# Redesigning a minibinder against an HTH gntR-type domain-containing protein

The target is an HTH gntR-type domain-containing protein.

Target sequence: MELIISNSSSKPIYEQITSQIKAQIIAGQLAEGEQLPSIRALANSLRVSAITTKRAYADLESQGFIETVQGKGSFVAGGNKELIREEHLREIEGHLSRAVEAGRDLGLEPAELREMLDLLLDQDE

Starting binder sequence: SDIRRRARAAEEYYDKFEYYHEIGDYEKENKYLDEFLEEAGLDLSDFEDPQDLLNYMAALIALLQ

Modelled complex:
Amino acid sequence: MELIISNSSSKPIYEQITSQIKAQIIAGQLAEGEQLPSIRALANSLRVSAITTKRAYADLESQGFIETVQGKGSFVAGGNKELIREEHLREIEGHLSRAVEAGRDLGLEPAELREMLDLLLDQDE
Amino acid sequence: SDIRRRARAAEEYYDKFEYYHEIGDYEKENKYLDEFLEEAGLDLSDFEDPQDLLNYMAALIALLQ
Repeated sequence: MELIISNSSSKPIYEQITSQIKAQIIAGQLAEGEQLPSIRALANSLRVSAITTKRAYADLESQGFIETVQGKGSFVAGGNKELIREEHLREIEGHLSRAVEAGRDLGLEPAELREMLDLLLDQDE
Repeated sequence: SDIRRRARAAEEYYDKFEYYHEIGDYEKENKYLDEFLEEAGLDLSDFEDPQDLLNYMAALIALLQ
């Protein structure tokens, strides 16, 4: 598991950790049941506070991406299919929102945006 | 007096943890967090939410005062 933390980013460090682990789970780079590093091991390797790392793991667990087994560690949660789908749907909605904003800036009618979407869907790509 | 010695050690570790957290020295922050947890007989895994850990640490220190 490779994480890249930037102190110059506008995102808090714990959000940088959660988003990158989540992305690796969604991409299949971290498999169901795979064990994550311990909080202390990850905090040490990233040169960040153990409290920050624990917050990131707590957030991932709250969102259902990982499970913590007392005395054994943290693992990629099973049955993530619905959560992965929900994350992808949120990404699609984000792209659509940006397209709607751009269309408004150009004065496009909603029907024009719908036609553009229909053409894209018909291309099979 | 063993209890008082351990209480003073825990309080010292907590003060150092807070100081190094404030100045951004993550290595020393983590060191004194670990020393506090060891003295208090706690572990990071005893808490799901790090805010619960921080609240518990503050409550323990308040009781020692």

All structures and effects of sequence changes described here are computed predictions, not measurements.

## 1. Phe17 and Pro50

The first candidate has tyrosine in place of the binder's Phe17, which rests against target Ile51, and tryptophan in place of Pro50, which sits in helix 3 against target Lys54 and Arg55. Predicted affinity falls sharply. No reliable bound arrangement emerges; either larger side chain might crowd the interface.

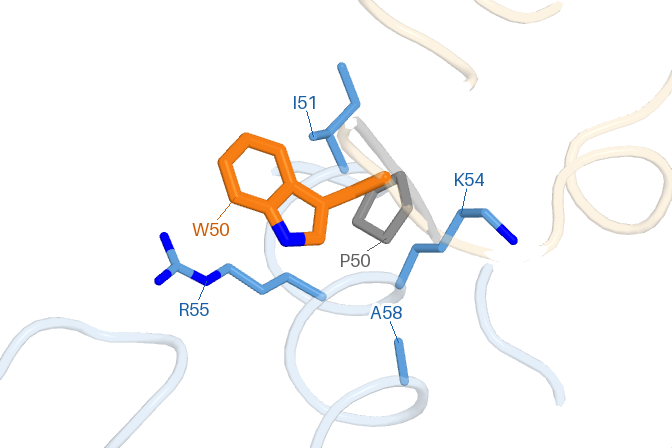
Tryptophan in place of Pro50 near target Ile51, Lys54 and Arg55, with the old side chain gray, the new one orange and target residues blue. Each close-up shows one of several predicted models, with close polar atoms joined by dashes; only those that persist from model to model count as bonds in the text.

## 2. Tyr26, Glu29 and Glu48

Threonine goes in place of Tyr26, leucine in place of Glu29 and glutamine in place of Glu48. In helix 2, Tyr26 covers target Arg47, Val48 and Ser49, and Glu29 hydrogen-bonds to that serine; loop residue Glu48 grazes target Lys54 and Ala58. Think of the trio as a major downgrade to predicted binding. The complex becomes uncertain, perhaps because an aromatic ring and a hydrogen bond disappear together.

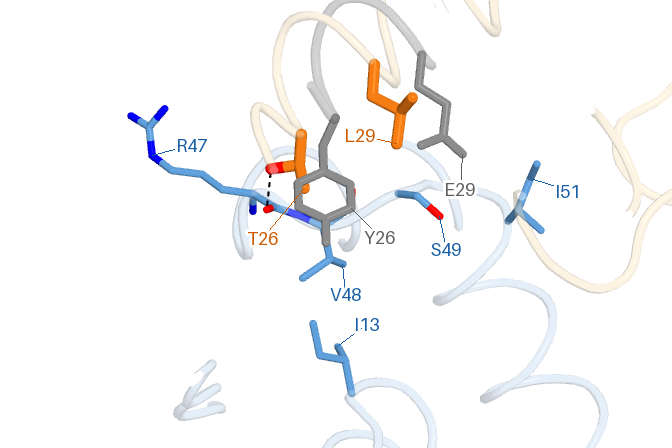
Threonine in place of Tyr26 and leucine in place of Glu29, near target Arg47, Val48 and Ser49.

## 3. Arg6 and Glu48

This candidate puts phenylalanine in place of Arg6, a helix 1 residue without lasting target contact, and lysine in place of Glu48, beside target Lys54. The modelled consequence for complex formation is a large loss. With no dependable placement of the binder, contacts cannot tell which replacement is responsible.

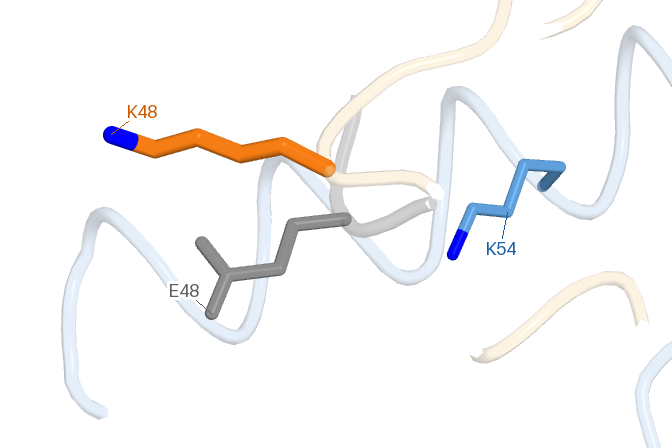
Lysine in place of Glu48, near target Lys54.

## 4. Leu33 and Pro50

Valine in place of Leu33 shortens a helix 2 side chain lying against target Ile51, while glutamate in place of Pro50 alters the contact with target Lys54 and Arg55. The pair is expected to leave the binder far less able to bind. Its position is unresolved, so an acid near two basic residues appears insufficient to offset what is removed.

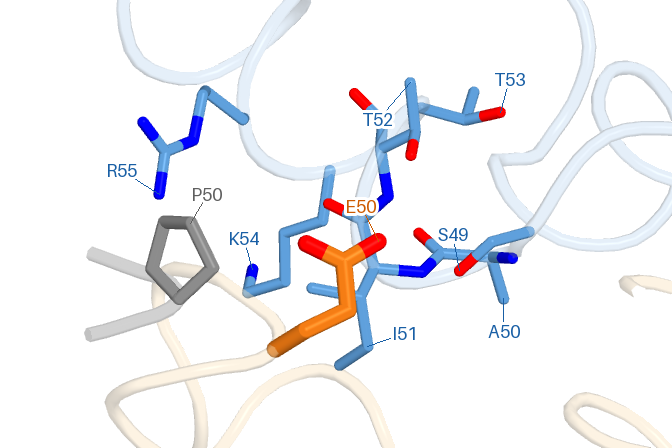
Glutamate in place of Pro50, overlaid on the incumbent's pose near target Ile51, Lys54 and Arg55.

## 5. Glu29 and Ser45

Leucine stands in place of Glu29, the hydrogen-bond partner of target Ser49, and aspartate in place of loop residue Ser45, which brushes target Gln70. The result is a steep loss of predicted affinity. No clear complex is found, possibly because leucine's side chain cannot accept the serine's hydrogen bond.

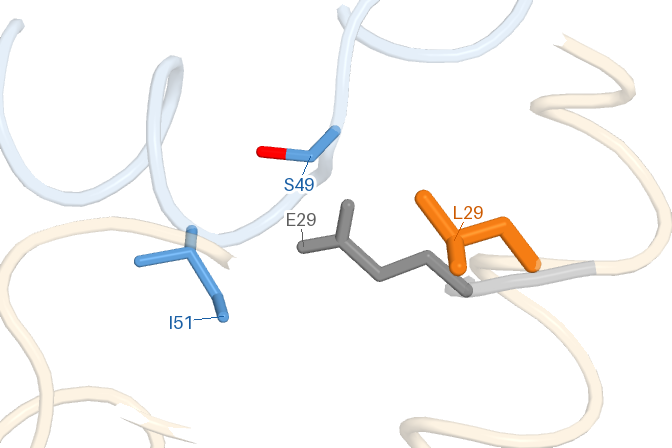
Leucine in place of Glu29, near target Ser49 and Ile51.

## 6. Asp43 and Pro50

Here tyrosine is in place of Asp43, a loop residue skimming target Arg40, and glutamine in place of Pro50, against target Lys54 and Arg55. Consider this a severe downgrade to modelled binding. The binder lacks a convincing placement, and suspicion grows that proline's compact ring matters.

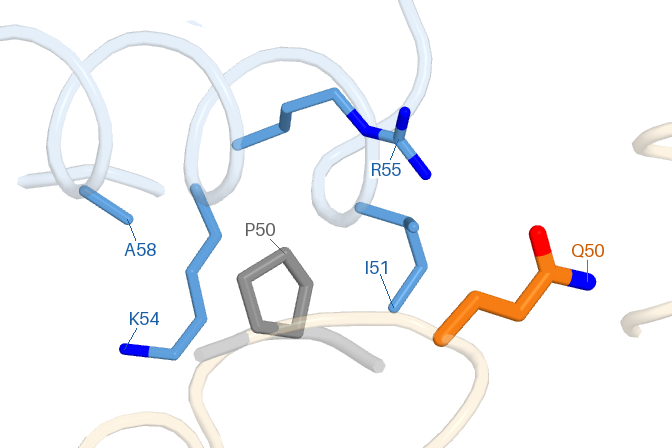
Glutamine in place of Pro50, overlaid on the incumbent's pose near target Lys54 and Arg55.

## 7. Pro50 and Leu54

Helix 3 receives aspartate in place of Pro50, which meets target Lys54 and Arg55, and tryptophan in place of Leu54, which meets target Ile51. The computed effect on complex formation is a loss, though milder than the earlier ones. The bound geometry is too uncertain to explain that difference.

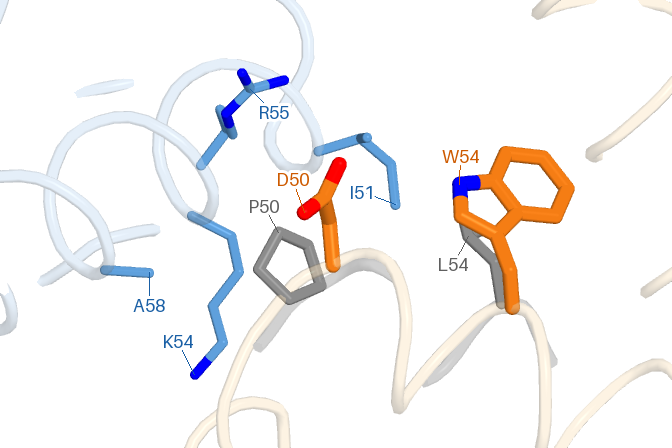
Aspartate in place of Pro50 and tryptophan in place of Leu54, near target Ile51, Lys54 and Arg55.

## 8. His21

The sole replacement is arginine in place of His21, a helix 1 residue with no persistent target contact. It is predicted to leave the binder better able to bind, and this candidate succeeds the starting design as the incumbent. Arg21 just reaches target Ile51. Its length may help, although so light a touch is only a partial explanation.

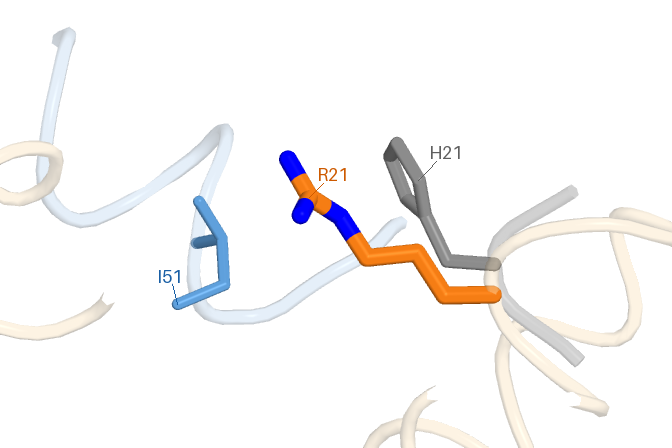
Arginine in place of His21, near target Ile51.

## 9. Asp43, Leu44 and Pro50

Glutamate goes in place of Asp43, aspartate in place of Leu44 and methionine in place of Pro50. Asp43 grazes target Arg40, loop residue Leu44 leans on target Ile39 and makes a backbone hydrogen bond to target Lys54, and Pro50 meets target Lys54 and Arg55. Predicted affinity drops heavily, with no trustworthy complex. A charge beside hydrophobic Ile39 could add to the cost of losing proline.

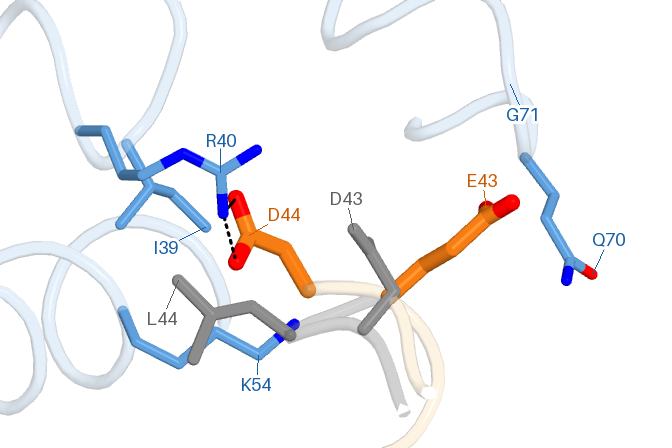
Aspartate in place of Leu44 and glutamate in place of Asp43, near target Ile39, Arg40 and Lys54.

## 10. Glu29, Pro50 and Tyr56

This candidate has alanine in place of Glu29, aspartate in place of Pro50 and phenylalanine in place of Tyr56. Glu29 bonds to target Ser49 and Pro50 abuts target Lys54 and Arg55, while Tyr56 in helix 3 has no regular target partner. Think of it as a large downgrade to expected binding. The arrangement is unresolved, plausibly because two separate contacts are disturbed.

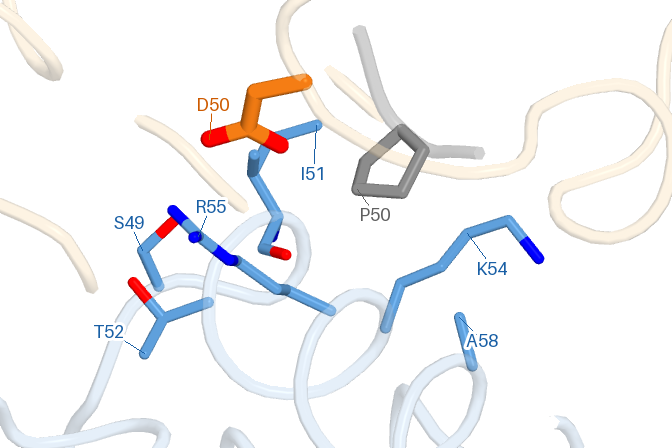
Aspartate in place of Pro50, overlaid on the incumbent's pose near target Ile51, Lys54 and Arg55.

## 11. Arg21 and Pro50

Tyrosine stands in place of Arg21, which brushes target Ile51, and serine in place of Pro50, beside target Lys54 and Arg55. For complex formation, the prediction is a large loss. No reliable fit appears. Even a small residue may be a poor substitute for proline's rigid ring, though losing Arg21 could contribute.

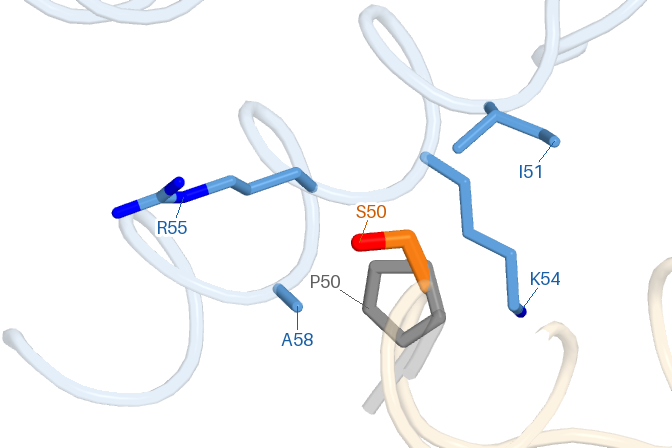
Serine in place of Pro50, near target Lys54 and Arg55.

## 12. Leu44 and Ile61

Isoleucine goes in place of Leu44, which contacts target Ile39 and Lys54, and valine in place of Ile61, in helix 3 without sustained target contact. The candidate is modelled as better able to bind and becomes the incumbent. Ile44 keeps the Ile39 contact and the backbone hydrogen bond while adding packing against target Ala50 and Lys54; Val61 stays unengaged. Isoleucine's branching may suit this patch, but neither replacement is tested alone.

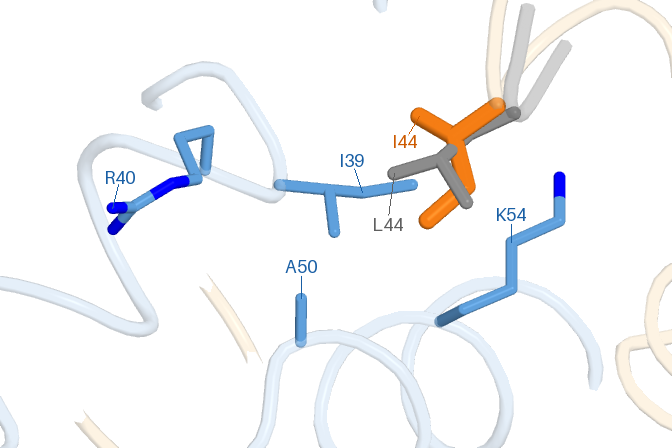
Isoleucine in place of Leu44, near target Ile39, Ala50 and Lys54.

## 13. Leu42, Ser45 and Asp49

The binder's loop takes valine in place of Leu42, aspartate in place of Ser45 and threonine in place of Asp49. Only Ser45 reaches the target, now grazing Lys54. Predicted affinity rises, and all three carry forward.

Asp45 settles against target Thr68, Thr49 skims target Lys54 and Ala58, and Val42 finds no steady partner. Meanwhile binder Leu33 and Leu54 lose their packing on target Ile51, which the new loop contacts may outweigh. Aspartate's acceptance here points to the Glu29 replacement as the likelier problem in candidate 5.

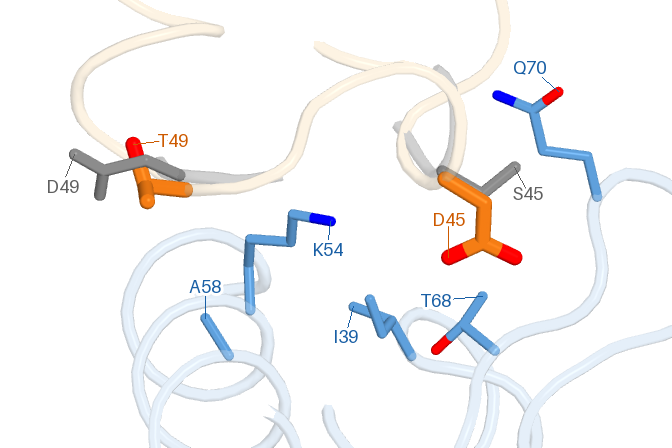
Aspartate in place of Ser45 and threonine in place of Asp49, near target Lys54, Ala58 and Thr68.

## 14. Arg21 and Thr49

Threonine in place of Arg21 and tryptophan in place of Thr49 alter light contacts, the first with target Ile51 and the second with target Lys54 and Ala58. Regard the pair as roughly neutral for predicted binding; the incumbent stays. Trp49 spreads over target Ala58, Asp59 and Ser62, and binder Leu33 regains its packing on Ile51, but Thr21 loses touch. The effects may cancel, or the added contacts may be worth little.

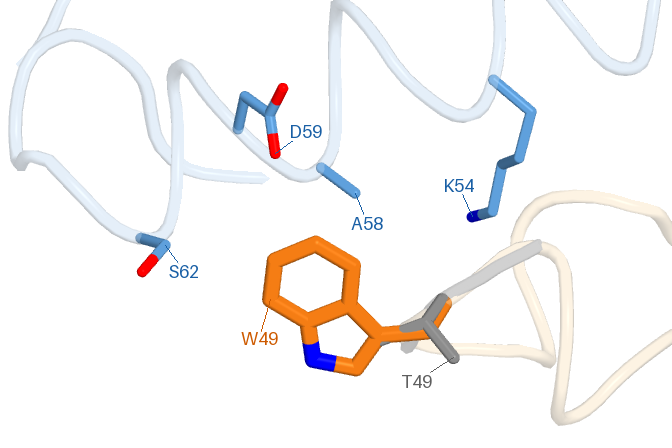
Tryptophan in place of Thr49, near target Ala58, Asp59 and Ser62.

## 15. Leu33

This candidate has lysine in place of Leu33, which now only brushes target Ala50 and Ile51. The predicted consequence for complex formation is a large loss, with no well-defined complex remaining. A charge probably sits poorly beside those nonpolar residues, however light the original contact.

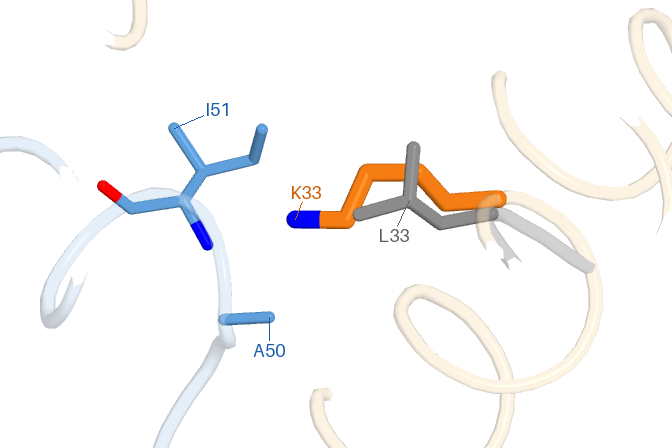
Lysine in place of Leu33, overlaid on the incumbent's pose near target Ala50 and Ile51.

## 16. Asn30 and Asp46

Tryptophan goes in place of Asn30 and threonine in place of Asp46. From helix 2, Asn30 hydrogen-bonds to the backbone of target Val48 and Ala50 and nestles against Ser49 and Ala50; loop residue Asp46 grazes target Gln70. The binder is expected to be much less able to bind. Its placement becomes unreliable, likely because bulky tryptophan cannot reproduce asparagine's close bonds, though Thr46 may share the blame.

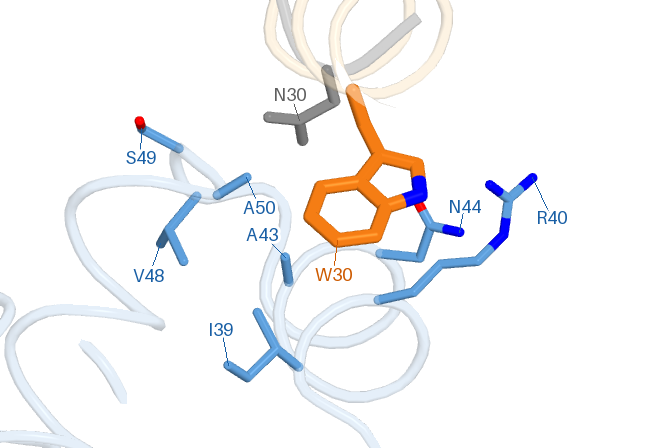
Tryptophan in place of Asn30, near target Val48, Ser49 and Ala50.

## 17. Tyr26 and Glu48

Tryptophan stands in place of Tyr26, which lies against target Arg47 and Val48, and lysine in place of Glu48, which skims target Lys54 and Ala58. Predicted affinity increases, and both replacements are kept. Each retains the same partners, so contacts do not explain the gain, although a broader ring might pack better. Lysine's acceptance suggests that candidate 3 suffers from its Arg6 replacement or its different background.

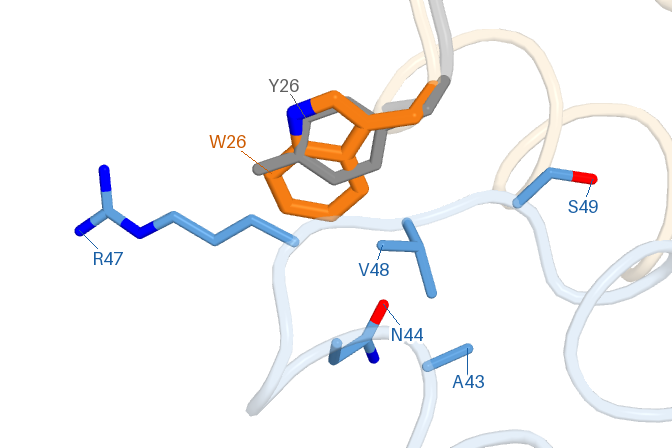
Tryptophan in place of Tyr26, near target Arg47 and Val48.

## The resulting design

Candidate 17 is the best overall, with predicted binding far better than the starting design's. It carries Arg21, Trp26, Val42, Ile44, Asp45, Lys48, Thr49 and Val61.

Final sequence: SDIRRRARAAEEYYDKFEYYREIGDWEKENKYLDEFLEEAGVDIDDFKTPQDLLNYMAALVALLQ

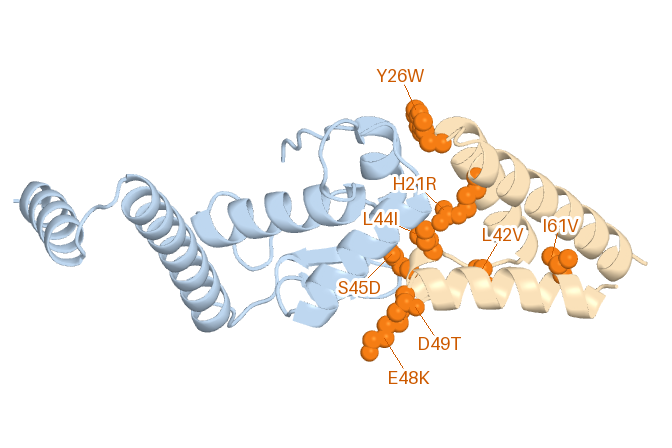
The final complex, with the target pale blue, the binder pale orange and side chains that differ from the start as orange spheres.

## What this target wants

On the binder's helix 2, the predictions favor an aromatic residue at 26 against target Arg47 and Val48, glutamate at 29 bonding to target Ser49, asparagine at 30 bonding to the target backbone, and aspartate at 34 forming a salt bridge with target Arg40. From helix 1, Phe17 covers target Ile51.

In the loop, they favor a branched hydrophobic residue at 44 against target Ile39 and Lys54, with aspartates at 45 and 46 meeting target Thr68 and Gln70. Binder Ile44 and Phe47 hold target Lys54 through backbone hydrogen bonds, and Pro50 rests against that lysine and Arg55.

The predictions disfavor lysine at binder position 33, and every candidate that removes Glu29, Asn30 or Pro50. Those three are only ever replaced alongside other residues, so their individual importance is inferred, but keeping them is the safer choice.